Nanobody design against a bacterial IS200-like transposase

The target is a transposase IS200-like domain-containing protein from bacteria.

Target sequence: MPGTYSQILLHIVYSTKHREPWITDDIAERLYSYIGGIVRAEGGSLYSIGGIEDHVHLYLRWKPGTAVSDLMRTVKARSSLWIHNTFPHMAAFAWQEGYSVFSVSKSQEDAVKRYIATQAEHHQKGDFKSELLRLLRAHGVEFEERYVFD

Starting nanobody, numbered sequentially along the chain: QVQLQESGGGLVQAGGSLRLSCAASGRTFSRFTMGWFRQAPGKEREFVTAIFGSGGLTNYADSVKGRFTISRDNAKNTAYLQMNSLKPEDTAVYYCAGTSNYFSTFDEFYRYWGQGTQVTVSS

Structure prediction before any mutation:
């Protein structure tokens, strides 16, 4: 509809199933390119995509007419199929069930993007669990720690 | 270590064209996202464009869409910025930047930076 104005900024984080380190340097860019293409085809504006071996960060502007869950279902389904078809040795690849999504005000955008960029530079073994807990607390999401990790 | 060096800047009349180059030294250029940023005097550095190592994703700032084109030649470890239909508002120091593991329009994600090359567009 003409005349509709929106600024829906989303930080989305999700991992491989069991945090298996599937997303090695030699596949990461092709995978991120594929996912970025899905985001654009679904009508999103992709600002950032990346991560390390066991999880992905997306930062994007989304549209008001479609649920974020529809985007993520499409991203996970199509990228899993693409991985299985492209890399025969990754037949066991799977994403975790679920994802985390956080709204970002334009005034807080600088802080959020610096946070994401800093985490990418300081990855350590087991750090995704700690990172996710900090994100959940920082955004005021209620959770029980024993249920956050699959 | 990765070092980046820009070239191709200079003085050009409005409506003209320039091509900037960013030569990279070091390993794994083909896995780096390469970005171009610019900074006019007294202004914050702003995003111009970026390209994935594979060339599979590109993005452009609205102010340059249709006029600027980013490309890369992984065999020569070089990224290019073709700037057409230049305007006085394009006058700035242009910086090449690189990073791994992310594609981003935000300069905070870029780990490696060139020294910059001046582009001046006269009326």
């Amino acid at each position: 509809m003409p005349g509709t104005y929106s600024q829906i900024l989303l930080h989305i984080v999700y991992s491989t199933k069991h945090r298996e380190p599937w997303i090695t340097d030699d596949i990461a860019e092709r995978l991120y390119s594929y996912i970025g293409g899905i985001v654009r085809a679904e009508g999103g504006s992709l600002y950032s995509i990346g991560g390390i071996e066991d999880h992905v960060h997306l930062y994007l502007r989304w549209k008001p007419g479609t649920a974020v869950s529809d985007l993520m279902r499409t991203v996970k389904a199509r990228s899993s199929l693409w991985i299985h078809n492209t890399f025969p040795h990754m037949a066991a690849f799977a994403w975790q069930e679920g994802y985390s999504v956080f709204s970002v005000s334009k005034s807080q955008e600088d802080a959020v993007k610096r946070y994401i960029a800093t985490q990418a530079e300081h990855h350590q073994k087991g750090d995704f669990k700690s990172e996710l807990l900090r994100l959940l607390r920082a955004h005021g999401v209620e959770f029980e720690e024993r249920y956050v990790f699959d | 270590q990765v070092q980046l060096q820009e070239s191709g800047g200079g003085l050009v009349q409005a409506g003209g064209s320039l091509r900037l180059s960013c030569a990279a030294s070091g390993r794994t250029f083909s896995r780096f996202t390469m970005g171009w940023f610019r900074q006019a005097p007294g202004k914050e550095r702003e995003f111009v464009t970026a390209i994935f190592g594979s060339g599979g994703l590109t993005n452009y700032a609205d102010s340059v869409k249709g006029r600027f084109t980013i490309s890369r030649d992984n065999a020569k470890n070089t990224a290019y910025l073709q700037m057409n239909s230049l305007k006085p508002e394009d006058t700035a120091v242009y910086y090449c930047a690189g990073t791994s593991n992310y594609f981003s329009t935000f300069d905070e994600f870029y780990r490696y930076w060139g020294q910059g090359t001046q582009v001046t567009v006269s009326s």

All structures and binding effects here come from predicted complexes and their interface scores, not from measurement.

The first variant makes two edits in CDR3, E108D and F109L. Binder Glu108 forms a salt bridge with target Lys113, touches Arg114 and lies near the like-charged Asp110, while binder Phe109 rests on target Ser48, Lys113, Ile116 and Ala117. Predicted affinity decreases sharply, and the starting design is kept. The variant cannot be placed reliably on the target. A shorter acid may miss the lysine, and leucine may cover less surface than the ring, but the two effects cannot be separated.

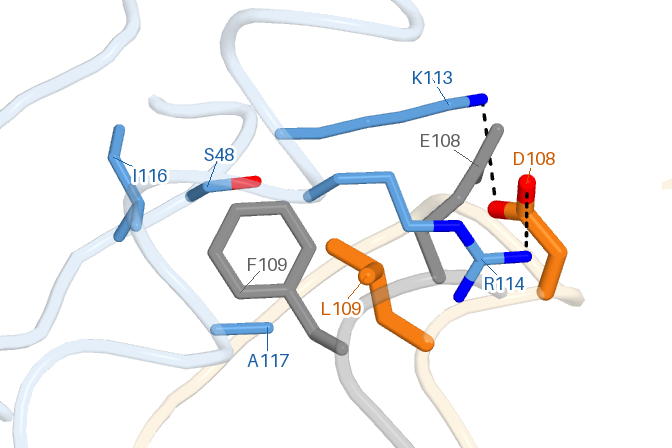
E108D and F109L beside target Ser48, Lys113, Arg114, Ile116 and Ala117, with old side chains gray, new ones orange and target residues blue. These views use one predicted model apiece and draw its polar contacts as dashes; the text follows the consensus of the predictions, so the two can differ.

S54I changes a CDR2 serine that hydrogen bonds to target Glu29 through both its backbone and its hydroxyl. This variant is predicted to bind far worse than the starting design, and no dependable binding pose emerges. Isoleucine has no hydroxyl, so it probably crowds the carboxylate with hydrocarbon where serine offers a hydrogen bond.

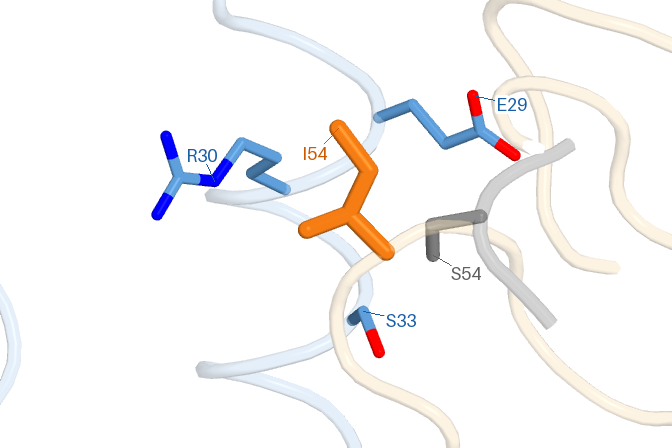
S54I with target Glu29, Arg30 and Ser33.

Also in CDR2, F52V replaces a ring lying against target Glu29, Tyr32 and Ser33. Predicted binding is greatly reduced, so Phe52 stays. The modelled complex is too uncertain to assign contacts, but a short, β-branched valine plausibly cannot reach across this face of the target helix.

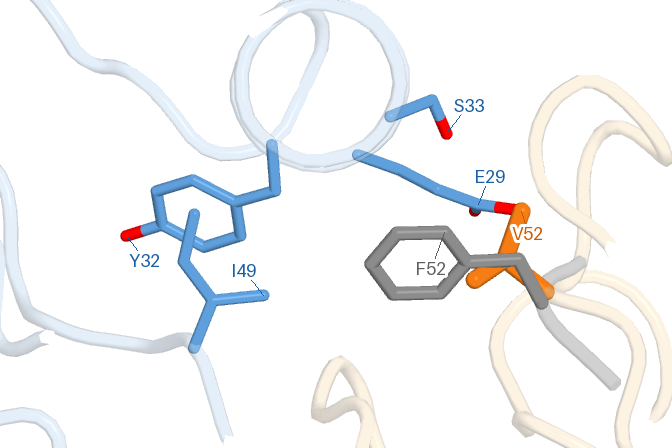
F52V with target Glu29, Tyr32, Ser33 and Ile49.

The next variant combines S54R with N101L. Binder Ser54 hydrogen bonds to target Glu29, and Asn101 in CDR3 makes a backbone-to-backbone hydrogen bond with target Gly51. The pair is far inferior by the score and is dropped, with no trustworthy pose to inspect. Although arginine complements the glutamate's charge, it may be too long to reproduce serine's close hydrogen bonds; the leucine could also be responsible.

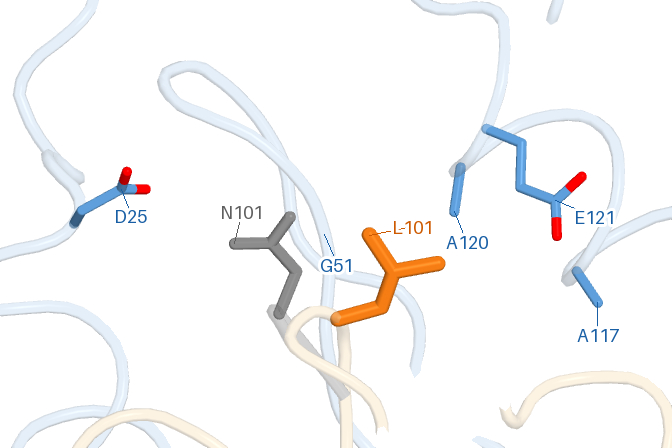
N101L, laid onto the earlier design's pose, with target Asp25, Gly51, Ala117, Ala120 and Glu121.

L57Y and Y102I are tried together. Leu57 in CDR2 touches target Ser33, while Tyr102 in CDR3 sits among target Ile49, Gly50, Gly51, His57, Ile116 and Ala120. Predicted binding is essentially unchanged, and the starting design remains the best design so far. The new Tyr57 covers target Ser33, Gly36, Gly37, Arg40 and Leu46 and hydrogen bonds to the Leu46 backbone. Nearby, binder Phe52 and Gly55 gain contacts with target Ile49 and Ser33, respectively. Ile102, however, only grazes target Ile49 and Ala117, so a gain in CDR2 may be cancelling a loss in CDR3.

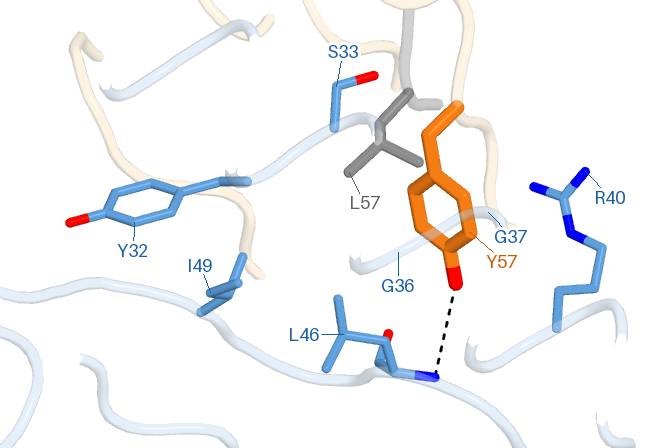
L57Y with target Ser33, Gly36, Gly37, Arg40 and Leu46.

Another variant pairs F52M with T105V. Binder Phe52 contacts target Glu29, Tyr32 and Ser33, and Thr105 in CDR3 pairs its backbone with that of target Tyr47. The modelled interface improves, and both edits are carried forward. Met52 still touches target Glu29 and Ser33, though binder Ser54 loses its side-chain bond to Glu29 in this model. Val105 keeps the backbone pairing and adds side-chain contact with Tyr47. Exchanging a hydroxyl for a methyl probably suits that aromatic neighbour, and methionine retains reach that valine lacks at position 52, but neither edit can be credited alone.

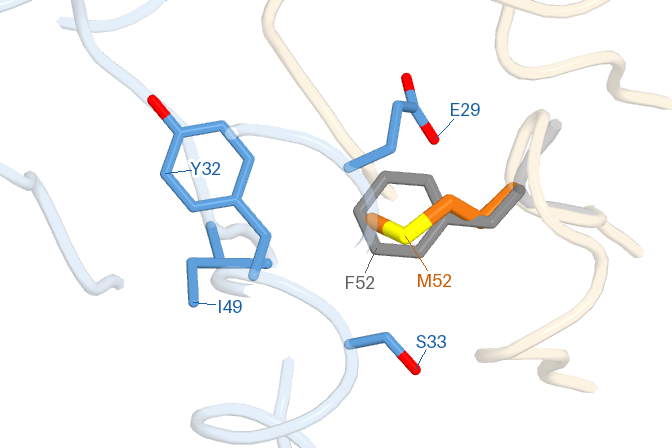
F52M with target Glu29, Tyr32, Ser33 and Ile49.

On this new background, L57S shortens the binder leucine that now touches target Ser33 and Gly36. Predicted affinity decreases steeply, and the edit is discarded. No reliable pose is found. Glycine leaves an open patch on a helix surface, and serine is probably too small and polar to cover it.

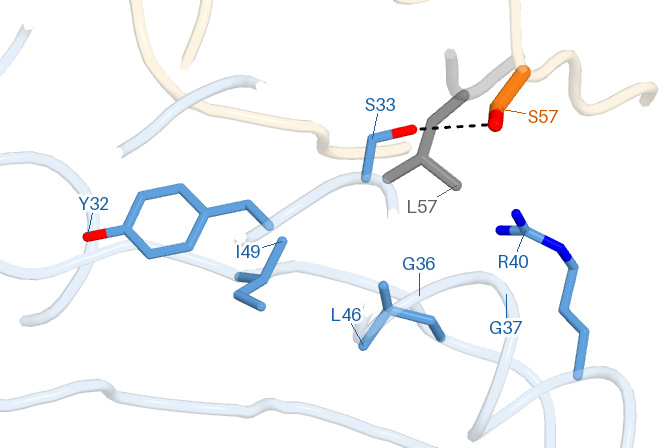
L57S with target Ser33, Gly36, Gly37, Arg40 and Leu46.

Y102L replaces a binder tyrosine that contacts target Ile49, Gly50, Gly51, Ile116 and Ala117 and hydrogen bonds to the Ile116 backbone. The variant is predicted to bind worse than the best design so far. Leu102 only brushes target Tyr32, Ile49 and Gly50. The backbone bond from binder Asn101 to target Gly51 disappears, and one to target Ser33 shifts from binder Gly56 to Leu57. Leucine seems unable to bridge the target's strand and helix as the longer, hydroxyl-tipped ring does.

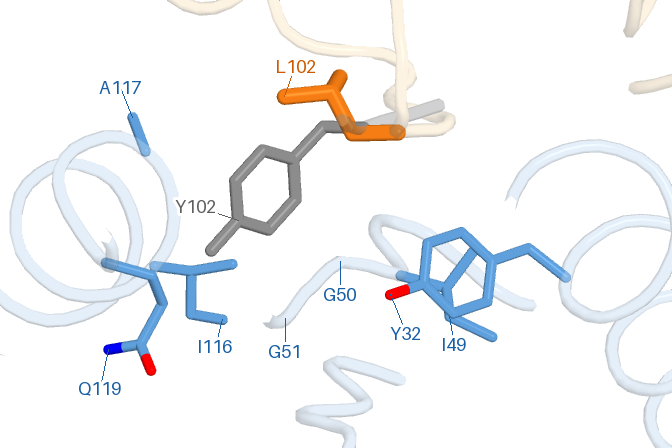
Y102L with target Tyr32, Ile49, Gly50, Gly51, Ile116 and Ala117.

L57F puts a ring in place of the binder leucine lying on target Ser33 and Gly36. Predicted affinity increases, making this the best design so far. Phe57 spreads over target Ser33, Gly36, Gly37, Arg40 and Leu46, and its backbone hydrogen bonds to Ser33. Binder Tyr102 gains hydrogen bonds to the backbones of target Ala117 and Gln119, although it and Asn101 lose their contacts with target Gly51. A flat ring probably fits well over the glycines, which have no side chains to hold it away, and tyrosine covers the same patch in the earlier paired variant.

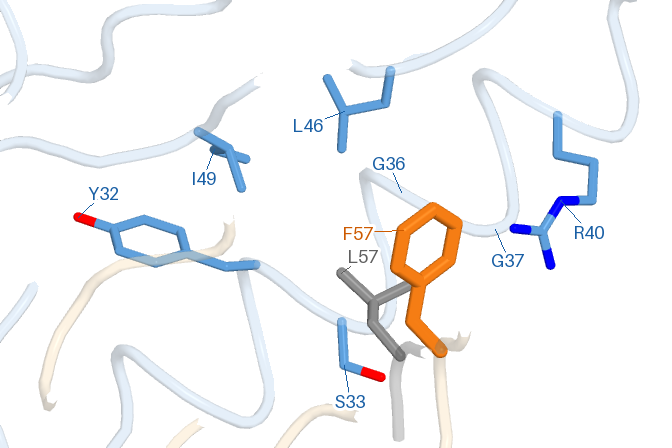
L57F with target Ser33, Gly36, Gly37, Arg40 and Leu46.

In CDR1, R31K swaps an arginine resting against target Asp26 for another basic residue. Predicted binding is about the same, and Arg31 is retained. Lys31 makes only glancing contact with target Asp25, Asp26 and Glu29. Either positive side chain may serve beside this acidic patch, or the position may contribute little.

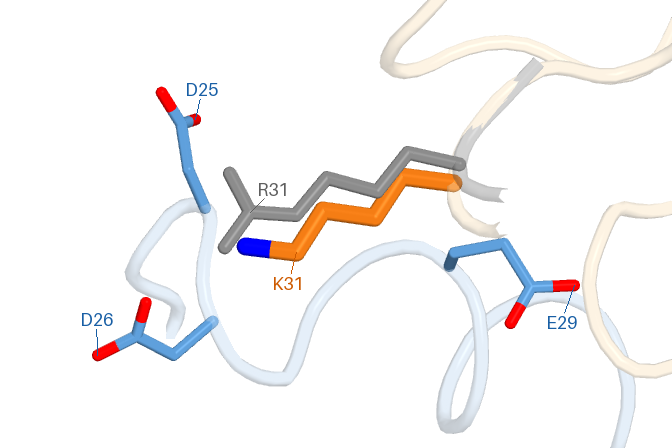
R31K with target Asp25, Asp26 and Glu29.

F57I replaces the binder ring covering target Ser33, Gly36, Gly37, Arg40 and Leu46. The modelled interface deteriorates severely, so Phe57 stays. Ile57 touches only Ser33. Contacts are also lost between binder Thr58 and target Arg40, binder Arg31 and target Asp26, and the binder Tyr102 hydroxyl and the target Ala117 backbone. The β-branched side chain probably cannot lie flat on the helix, and the poor fit may disturb how the other loops sit.

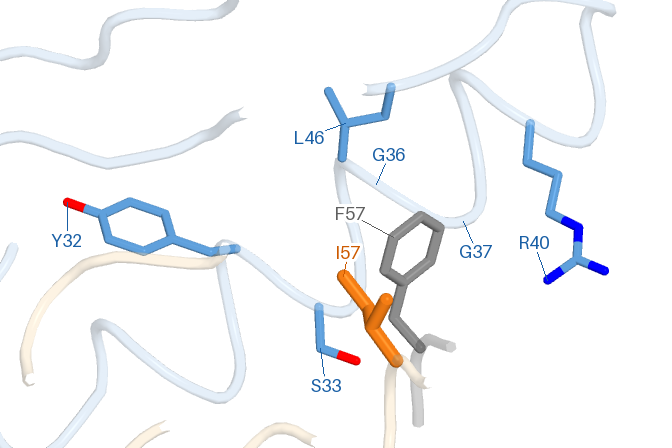
F57I with target Ser33, Gly36, Gly37, Arg40 and Leu46.

S54V alters the binder serine, which in the best design so far again holds target Glu29 through both backbone and side chain. Predicted binding is reduced, and the edit is not kept. Val54 touches target Glu29 and Arg30 but makes neither hydrogen bond. As with isoleucine, nonpolar bulk appears to be a poor substitute for a small donor beside the carboxylate.

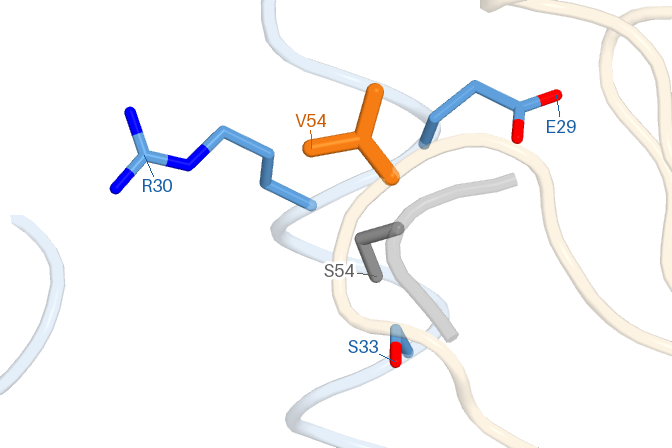
S54V with target Glu29, Arg30 and Ser33.

N101R lengthens a CDR3 residue that at this stage hydrogen bonds to target Asp25. The variant is predicted to bind better and becomes the best design so far. Arg101 forms a salt bridge with Asp25, lies against target Ile52 and hydrogen bonds to the backbones of target Ile23, Gly51 and Ile52. An acid surrounded by available backbone carbonyls likely suits the guanidinium group, which carries a positive charge and donates hydrogen bonds in several directions.

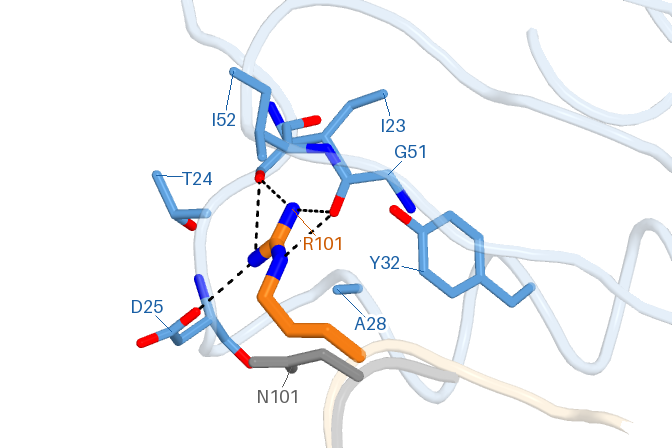
N101R with target Ile23, Asp25, Gly51 and Ile52.

S30A removes the hydroxyl from a CDR1 serine that only skims target Glu29. Predicted affinity is effectively unchanged, and the edit is not carried forward. Ala30 has no consistent contact with the target, which suggests that this position lies at the margin of the interface.

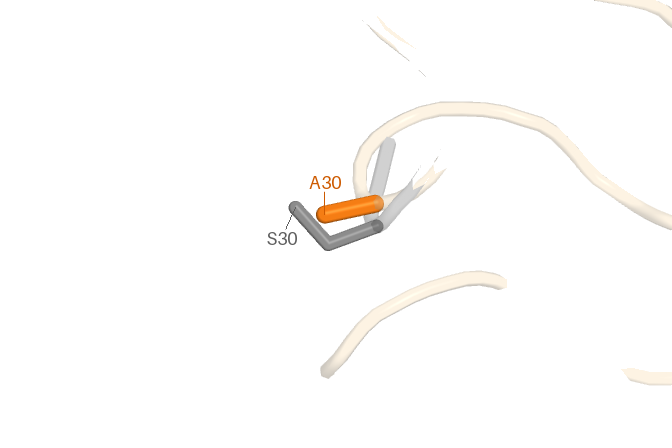
S30A, with no target residue close enough to be drawn.

Y102E introduces an acid where the binder tyrosine touches target Gly50, Ile116 and Ala117 and hydrogen bonds to the backbones of Ile116 and Gln119. By the score, it is inferior to the best design so far. Glu102 makes only faint contact with target Tyr32, Ile49, Gly50 and Ala117. New contacts from binder Arg101 to target Ala28 and from binder Glu108 to target Lys113 do not compensate. A carboxylate cannot donate hydrogen bonds to backbone carbonyls and is probably ill suited to this largely nonpolar site.

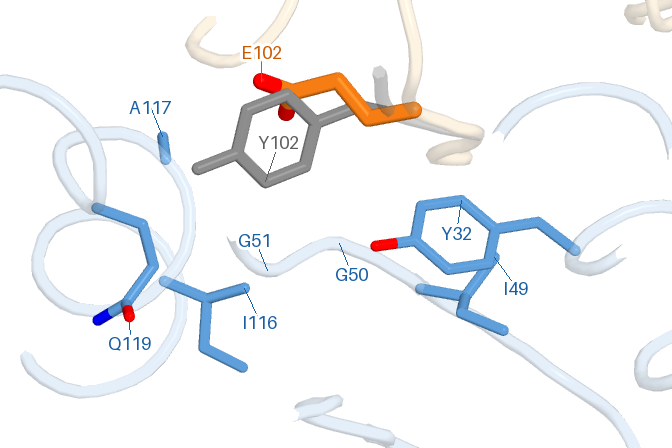
Y102E with target Ile49, Gly50, Ile116, Ala117 and Gln119.

G53Y and F57L come together in CDR2. Binder Gly53 hydrogen bonds through its backbone to target Glu29, while Phe57 covers the target patch around Gly36 and Gly37. Predicted affinity decreases, and neither edit is kept. Tyr53 preserves the backbone bond and leans on Glu29, but Leu57 reaches only target Ser33, Gly36 and Leu46. Binder Tyr102 trades contacts at target Ile116 and Ala117 for Ile49 and Gly51, and binder Arg31 leaves target Asp26. Losing the ring at position 57 could explain the result, given the earlier comparison of leucine and phenylalanine, so the effect of Tyr53 remains unclear.

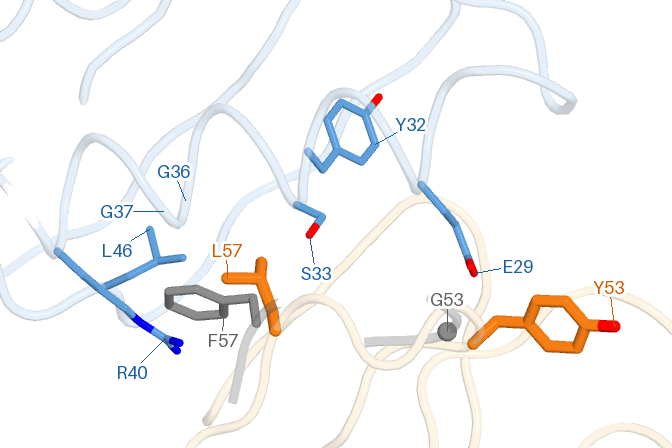
G53Y and F57L with target Glu29, Ser33, Gly36, Gly37, Arg40 and Leu46.

V105F enlarges the binder valine that meets target Tyr47 through both backbone and side chain. Predicted binding is strongly reduced, and Val105 stays. Phe105 keeps both interactions, and binder Arg101 gains a hydrogen bond to target Tyr32, so the contacts do not explain the loss. One possibility is that the larger side chain strains CDR3.

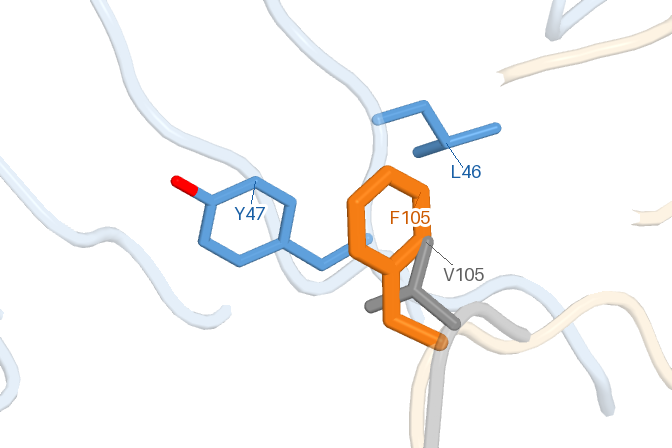
V105F with target Leu46 and Tyr47.

S104T and E108K are combined in CDR3. Binder Ser104 touches and hydrogen bonds to target Ser48, while binder Glu108 forms a salt bridge with target Lys113 near Asp110. This variant is predicted to bind far worse than the best design so far. Thr104 keeps the serine's contacts, whereas Lys108 finds no stable partner. Reversing the charge beside Lys113 is the likelier cause, although a cost from threonine's extra methyl cannot be excluded.

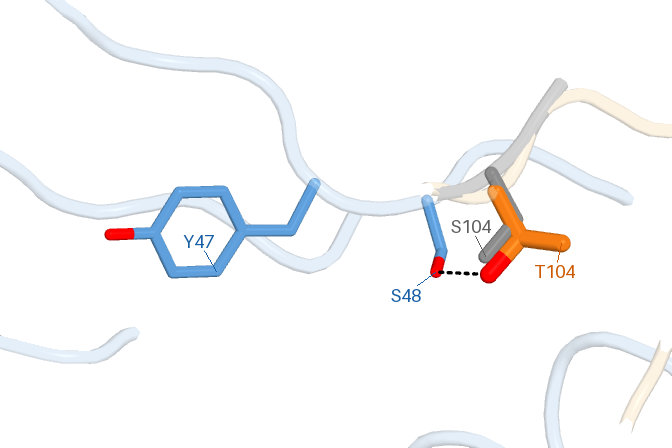
S104T with target Tyr47 and Ser48.

The best design overall carries F52M, L57F, N101R and T105V. It is predicted to bind far better than the starting nanobody, and its interface is modelled with confidence.

Final sequence: QVQLQESGGGLVQAGGSLRLSCAASGRTFSRFTMGWFRQAPGKEREFVTAIMGSGGFTNYADSVKGRFTISRDNAKNTAYLQMNSLKPEDTAVYYCAGTSRYFSVFDEFYRYWGQGTQVTVSS

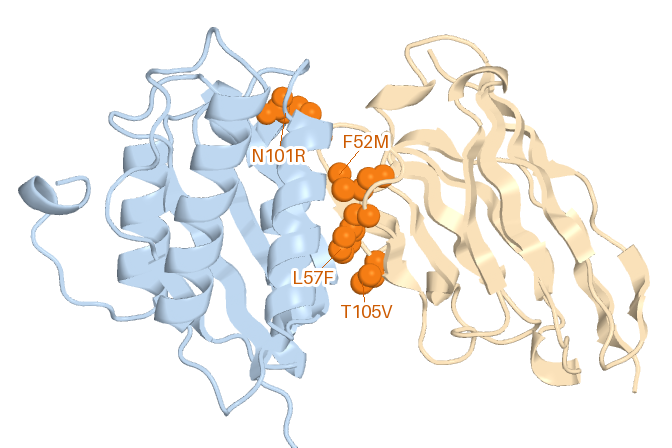
The whole final complex, with the target pale blue, the binder pale orange and side chains that differ from the start as orange spheres.

The predictions favor a binder whose CDR2 covers the target helix from Glu29 to Arg40. That calls for a flat aromatic ring at binder position 57 over target Gly36 and Gly37, a long hydrophobic side chain such as methionine or phenylalanine at binder position 52, and a small hydrogen-bond donor such as serine at 54. Binder Thr58 and Asn59 add hydrogen bonds to target Arg40 and Leu46.

In CDR3, the backbones of binder Phe103 and Val105 pair with the target strand at Ile49 and Tyr47. Around this pairing, the predictions favor arginine at 101 for target Asp25 and nearby carbonyls, tyrosine at 102 to span strand and helix, and a compact residue such as valine at 105. Binder Phe106, Glu108 and Phe109 surround target Lys113 and appear worth keeping, though Phe106 is never edited and the other two change only in paired edits. Binder positions 30 and 31 tolerate conservative changes. The predictions disfavor small or aliphatic residues at 57, valine at 52, branched hydrophobic residues at 54, leucine or glutamate at 102, a bulky ring at 105 and, probably, a positive charge at 108.